Designing a nanobody against human ISCU

The surface this nanobody covers is a stretch of beta strands bordered by loops and helices, with a mix of nonpolar, polar and charged side chains. It belongs to human ISCU, the scaffold protein on which iron-sulfur clusters are assembled.

The target sequence is: YHKKVVDHYENPRNVGSLDKTSKNVGTGLVGAPACGDVMKLQIQVDEKGKIVDARFKTFGCGSAIASSSLATEWVKGKTVEEALTIKNTDIAKELCLPPVKLHCSMLAEDAIKAALADYKLKQEPKKGEAEKK

The starting nanobody is: EVQLVESGGGLVQPGGSLTLSCAASGSDFSLDVMAWYRQAPGKKRELVAGILRGGNTIYMDSVKGRFTISRDNAKNSVYLQMNSLRAEDTAVYYCAADTDLLNPHGDDFDYWGQGTLVTVSS

A model of the two together, with the target as the first chain:
């Protein structure tokens, strides 16, 4: 492992959970059954649309833990719109991931997007209700 | 509150097989993660295998290909099929569960069983 991966693996940032039932918390749970890696990434967004907290728990290898740890660091302080611009290639470059571990950065990007999508869905329940058709 | 009850431990010969079972009771919530840990005498408790509600699994390297974790979400139960057992598999096996995902290098499960002893001896 590259020294940045080892640092995030041994000293993971923002490990933990947020209340997934809260309206201001978005939860992304992503994984591939065949590889065993699963990431949960949660964001807490304030009334201005800024991510003020991010937490993760990852069931997987060291590169998967490092990717989700870095992802939580990068989304904190960003708006929802800014966090959507984070790409797996940026994560992979920062961690110097070898080709066989690139799926870990892809999973981290997917976790960010899933968390943001979950958050957005919670913000528009009246508009999103299909029953009014 | 969740209560975990293990069963299926016992004495088995090297090369033999056992199936461990663990049933969760006391709540209607879905468990996100269930796992088997083991603790051999004088050693730290270590993850053996884990399984998520969606079916994702992980295994420690020394049990890959010999052990299979599975779950029945309707029964809130997890199973460990142990094949080709070796003397080093001798340990107390613990069921663990959580309503949340866990990092594999931590013992931060909220719910633990009492353990079931597996002894592999000729």

Residues are numbered sequentially along each chain, not by an antibody scheme, and substitutions always refer to the binder. Each design is built on the best one so far, the incumbent, and compared with it. Nothing here is measured in a lab: every structure and outcome is computed.

Here's what L102I does to this binder: it keeps predicted affinity about the same. The substitution only moves the branch point of a nonpolar side chain in CDR3, the third binding loop. Neither this design nor the start settles reliably on ISCU, so there are no contacts to compare, and the start remains the incumbent.

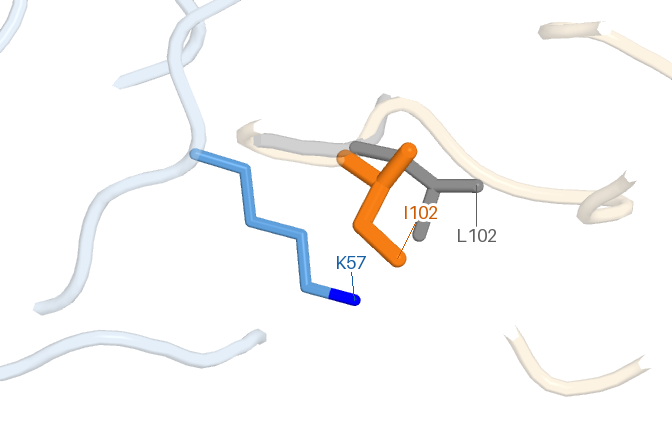
L102I near target Lys57, with the old side chain in gray, the new one in orange and the target in blue. Only one of the repeated predictions is pictured each time, with dashes for its possible hydrogen bonds; only those that persist from model to model count as bonds in the text.

With G50V, L101R, L102Y and H105V, the binder is expected to bind less avidly. CDR2 gains a side chain at position 50, while CDR3 exchanges two leucines for a positive charge and an aromatic ring, and a histidine for valine. Without a dependable pose, the loss has no structural explanation.

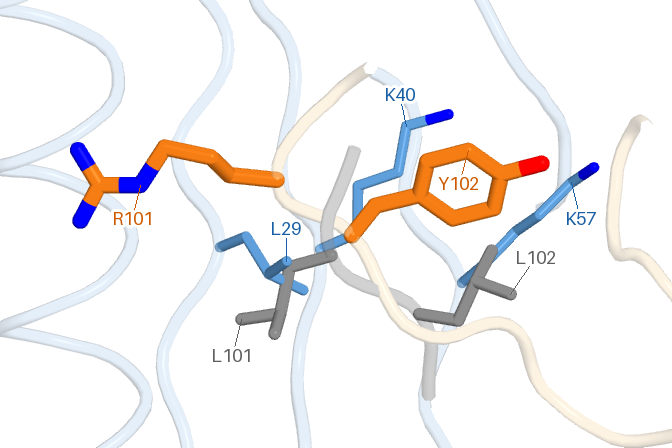
L101R and L102Y near target Leu29, Lys40 and Lys57, with the old binder overlaid on the new pose.

Carrying D28I, N103I and D110A, the binder is essentially unchanged in modelled binding. Two acids and an amide become nonpolar, yet its placement stays uncertain. Simply making the loops greasier does not seem to be enough.

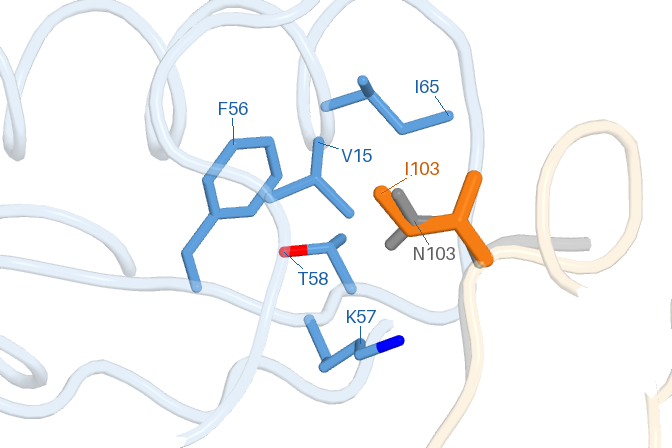
N103I with target Val15, Phe56, Thr58 and Ile65.

G50N, L52W and N103F, when placed in the incumbent, shift predicted binding unfavorably. All three add bulk, including large rings in CDR2 and CDR3. Crowding is conceivable, but no trustworthy contacts are available to show it.

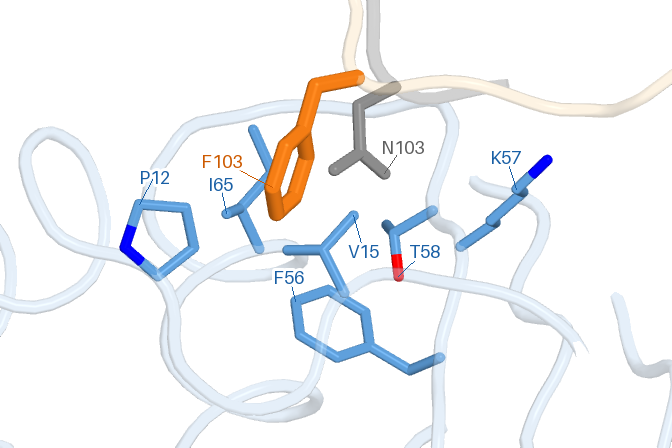
N103F with target Pro12, Val15, Phe56 and Ile65.

Here's what I58L, N103I and D108E do: they lower computed affinity. The substitutions reshape a nonpolar CDR2 side chain and, in CDR3, remove an amide and lengthen an acid. The binder's position is still unresolved, and their effects cannot be separated.

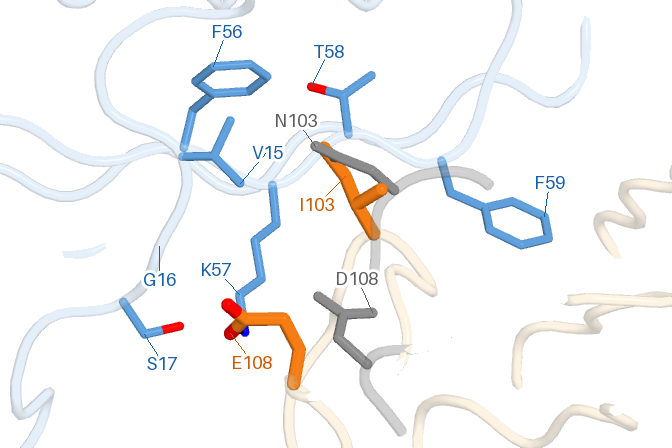
N103I and D108E with target Val15, Ser17, Lys57 and Phe59.

With D100W, the prediction is that the binder holds ISCU less tightly. A small acid in CDR3 becomes the largest aromatic residue. Either the lost charge or the added bulk could be responsible, and the uncertain pose cannot tell us which.

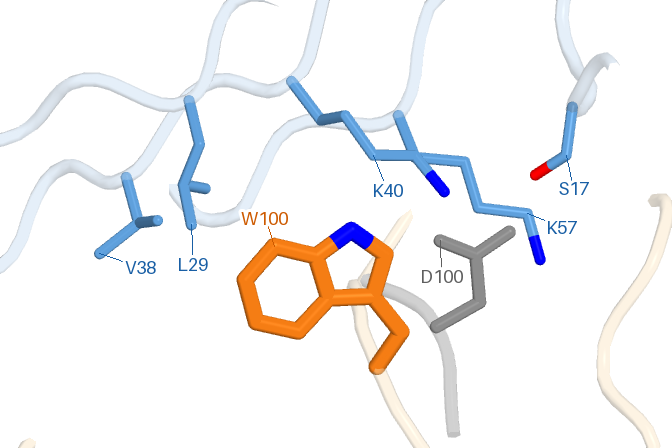
D100W with target Ser17, Leu29, Val38, Lys40 and Lys57.

Carrying I58L, N103T, H105Y and D107G, the binder is about level with the incumbent in predicted binding. CDR3 gains hydroxyl groups and trades an acid for flexible glycine, but no convincing interface forms. None of these is kept.

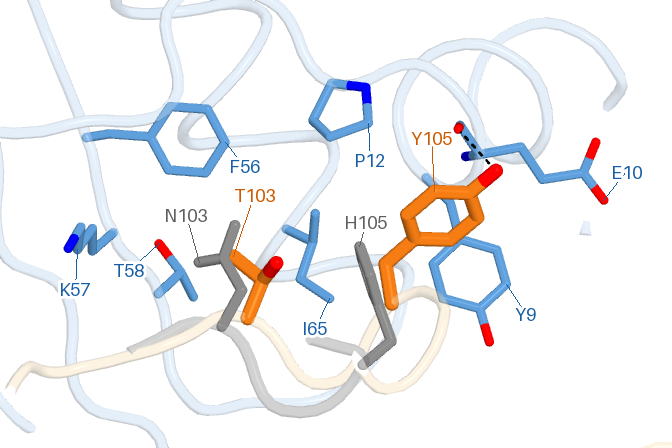
N103T and H105Y with target Tyr9, Pro12, Thr58 and Ile65.

N56H, L101G, L102V and N103Y, introduced together, move modelled binding the unfavorable way. Two asparagines become rings, and two CDR3 leucines lose some or all of their side chains. Shedding that nonpolar surface may be costly, though the complex is too poorly defined to confirm it.

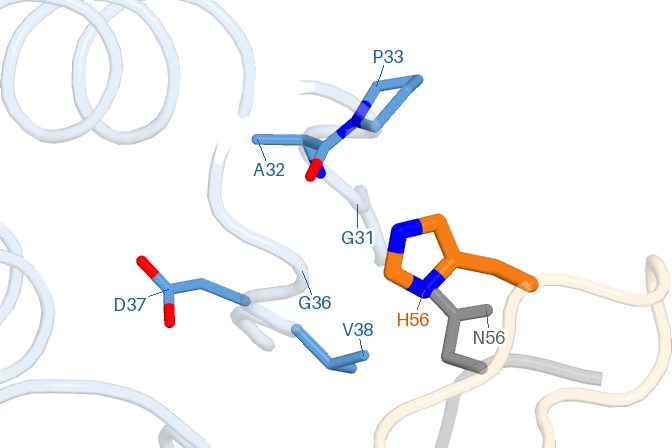
N56H with target Pro33, Gly36, Asp37 and Val38.

Here's what D28I, I58L and D108E do to the binder: they reduce its expected affinity. CDR1 loses a negative charge, while the other two changes are conservative. Again there is no settled interface to account for the drop.

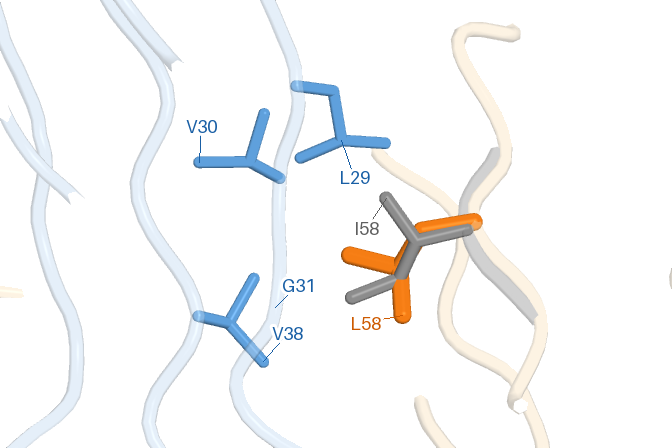
I58L near target Leu29, Val30, Gly31 and Val38, with the old binder overlaid on the new pose.

With N56G, the binder is predicted to bind much as before. Removing this CDR2 amide frees the backbone but leaves the docking ambiguous. A neutral result in a binder that has no clear pose says little about the residue's worth, and the starting sequence is still the incumbent.

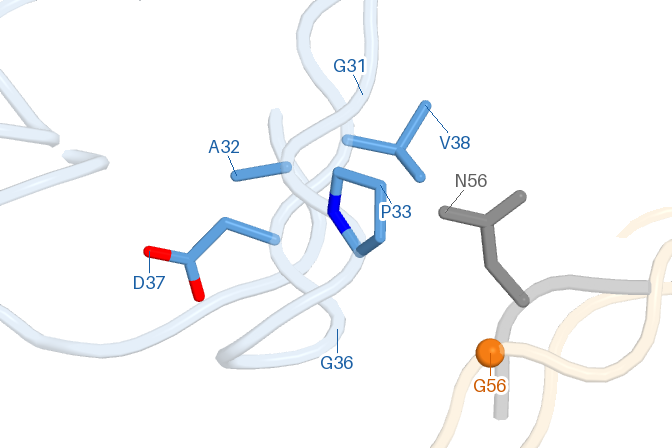
N56G with target Pro33, Gly36, Asp37 and Val38.

Carrying I58L, H105L and G106L, the binder is greatly improved in predicted binding, and this design becomes the incumbent. It now takes a definite position on ISCU. In CDR2, Leu58 rests against target Phe59 and Gly60. In CDR3, Leu105 meets target Cys61 and Ile65, while its neighbor Leu106 lies against target Pro12 and Ile65.

The adjacent leucines plausibly bury the nonpolar surface around target Ile65 better than a polar histidine and a glycine could. Replacing glycine may also stiffen the loop. I58L has appeared in earlier combinations without a gain, but no design isolates any of the three, so the credit belongs to the set.

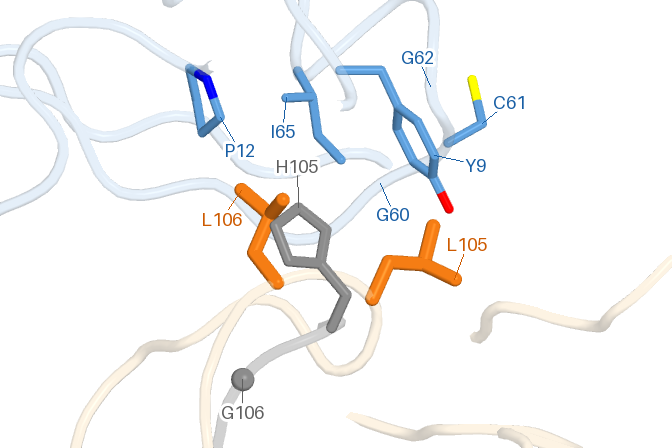
H105L and G106L with target Tyr9, Pro12, Cys61 and Ile65.

I51Y, N56W and L58F, when placed in the new incumbent, shift computed binding sharply for the worse, and the defined pose disappears. Before the change, binder Ile51 only grazes target Phe59. Binder Asn56 hydrogen-bonds to the backbone of target Gly36 and leans on target Phe59, which binder Leu58 also covers. Three larger aromatic side chains probably overfill this region, and tryptophan cannot reproduce the geometry of asparagine's small amide.

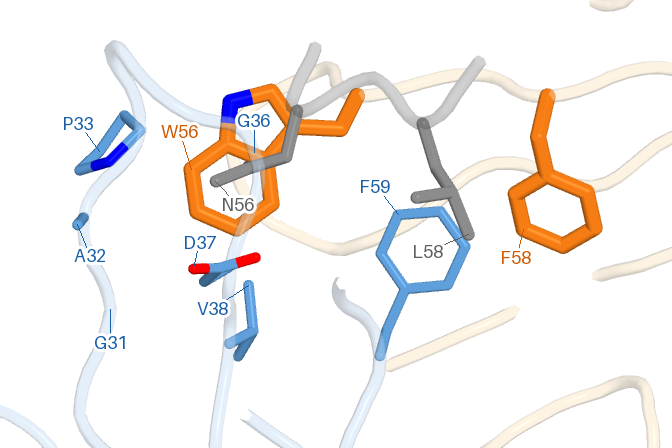
N56W and L58F with target Gly36, Val38 and Phe59.

Here's what T99S, L102V, N103T and L106G do: they cut predicted affinity severely, leaving no reliable pose. In the incumbent, binder Thr99 has no lasting contact and binder Leu102 just brushes target Thr58 and Phe59. Binder Asn103 hydrogen-bonds to the target backbone at Thr58 and Gly60. Reverting binder Leu106 to glycine deletes the side chain that covers target Pro12 and Ile65, which makes it a natural suspect, though four simultaneous changes cannot prove that.

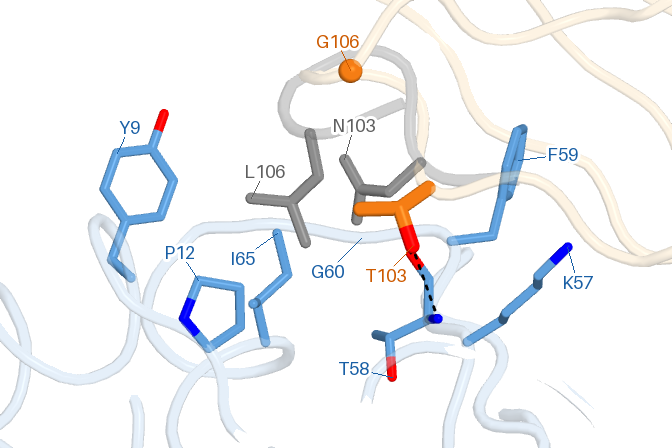
N103T and L106G with target Pro12, Thr58, Gly60 and Ile65.

With G50L, L52Y and L101F, the binder is expected to bind far less avidly, and its placement becomes uncertain. The incumbent's Gly50 is just within reach of target Phe59, its Leu52 sits against target Val38 and Phe59, and its Leu101 against target Val38 and Lys57. Every replacement is larger and still mostly nonpolar, which suggests that fit matters here as well as hydrophobicity.

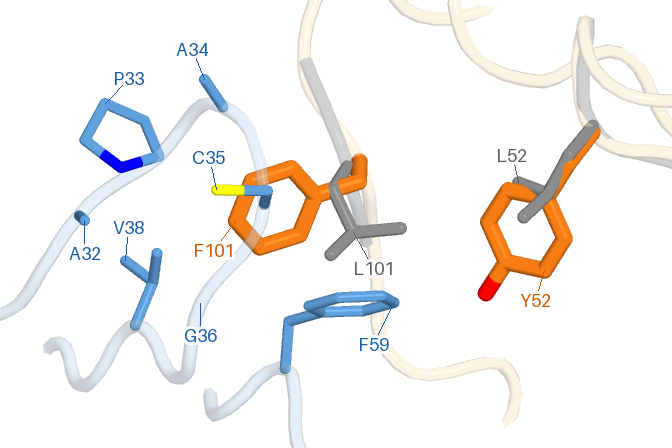
L101F and L52Y near target Pro33, Gly36, Val38 and Phe59, with the old binder overlaid on the new pose.

Carrying L101D alone, the binder is badly impaired in modelled binding and no longer docks convincingly. An acid might look like a good partner for target Lys57. But binder Leu101 also touches target Val38, and much of a lysine side chain is hydrocarbon. Aspartate probably gives up that nonpolar packing while bringing a charge that is costly to take out of water.

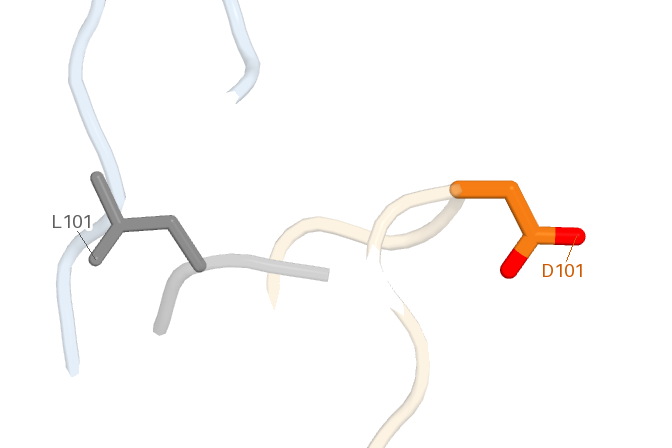
L101D with the old binder overlaid on the new pose and no target residue close enough to draw.

N103T, placed by itself in the incumbent, shifts predicted binding favorably and is carried forward. Binder Asn103 makes a backbone-to-backbone hydrogen bond with target Thr58, and its side chain bonds to the target backbone at Thr58 and Gly60. Threonine retains only the side-chain bond to the backbone of target Thr58, along with the packing against target Thr58 and Ile65.

The contacts alone therefore do not explain the gain. Perhaps the compact, beta-branched threonine steadies the loop or fits more snugly. The result also suggests that the earlier collapse with T99S, L102V, N103T and L106G comes from the other substitutions or from their combination.

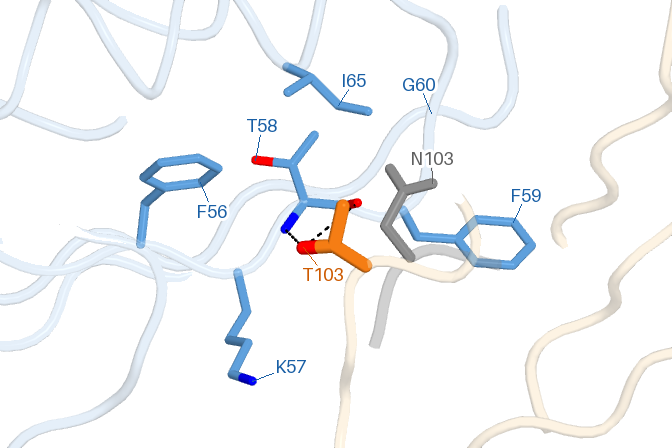
N103T with target Thr58, Gly60 and Ile65.

Here's what D28I, L31F, T99P and D108E do to this binder: they raise predicted affinity slightly, and all four join the incumbent. None of these positions keeps a steady contact with ISCU before or after, so any benefit is presumably indirect. Proline might restrain the base of CDR3, or the more hydrophobic CDR1 might settle differently. D28I and D108E were both part of a losing design on the starting sequence, so a substitution is hard to judge apart from its company.

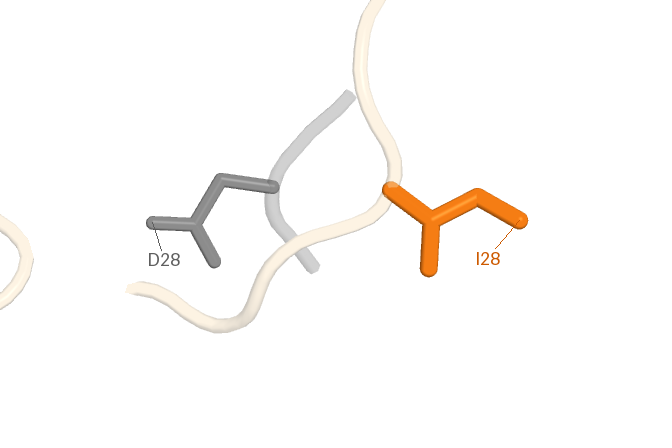
D28I, with no target residue close enough to draw.

With L101Q, the binder is predicted to bind far more weakly, and it loses its clear position on the target. Glutamine is uncharged and close to leucine in size, yet it fails as aspartate does to stand in for binder Leu101 against target Val38 and Lys57. Taken together, the two single substitutions point to a need for nonpolar surface here, beyond merely avoiding a negative charge.

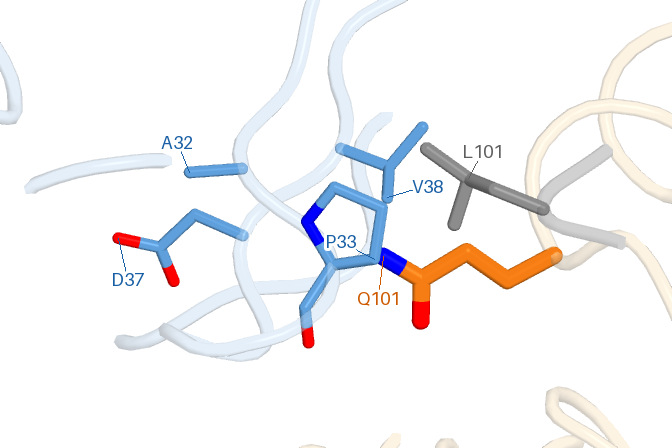
L101Q near target Ala32, Pro33, Asp37 and Val38, with the old binder overlaid on the new pose.

Carrying F29S, L102V, L105P and D107G, the binder is strongly impaired in computed binding relative to the incumbent, although it keeps a defined pose. Binder position 29 has no stable contact either way, and position 102 still only skims the target. Proline at binder position 105 keeps touching target Tyr9 and Ile65 but loses leucine's contact with target Cys61. Glycine at binder position 107 removes both the packing and the salt bridge that aspartate makes with target Lys57.

The effects spread, too. Binder Asn56 no longer rests on target Phe59, nor binder Thr103 on target Thr58. Binder Asp100 picks up a hydrogen bond to target Ser17 and salt bridges to target Lys40 and Lys57, but these apparently do not make up for what is lost. The incumbent stays.

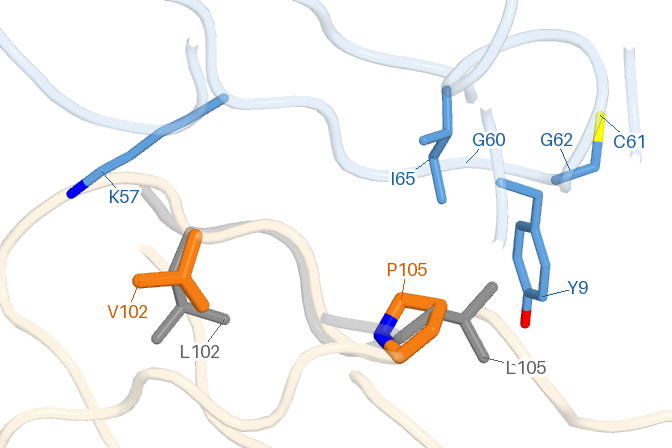
L105P and L102V with target Tyr9, Lys57, Cys61 and Ile65.

The best design overall carries D28I, L31F, I58L, T99P, N103T, H105L, G106L and D108E. It is predicted to bind far better than the start, with moderate confidence in the modelled interface.

Its sequence is: EVQLVESGGGLVQPGGSLTLSCAASGSIFSFDVMAWYRQAPGKKRELVAGILRGGNTLYMDSVKGRFTISRDNAKNSVYLQMNSLRAEDTAVYYCAADPDLLTPLLDEFDYWGQGTLVTVSS

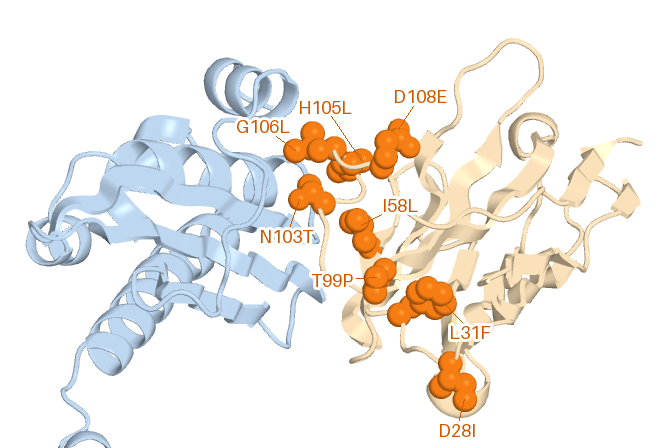
The final complex, with ISCU in pale blue, the binder in pale orange and the side chains that differ from the start as orange spheres.

What the predictions favor against ISCU is medium-sized nonpolar side chains over two neighboring patches. Around target Val38 and Phe59, the binder supplies Val33, Leu52, Leu58, Leu101 and Pro104. Around target Ile65, with Tyr9, Pro12 and Cys61 alongside, it supplies Leu105 and Leu106. Small polar residues complete the fit: binder Asn56 and Thr103 hydrogen-bond to the target backbone at Gly36 and Thr58 respectively, and binder Asp107 pairs with target Lys57. The preferences for leucine at binder position 101 and threonine at 103 rest on single substitutions, while the others are inferred from contacts and grouped changes.

The predictions argue most directly against a polar or charged residue at binder position 101. They also disfavor combinations that crowd CDR2 with large aromatics or strip away the binder's side chains at 105, 106 and 107. Extra bulk and new salt bridges elsewhere appear to be poor replacements for leucines that already fit.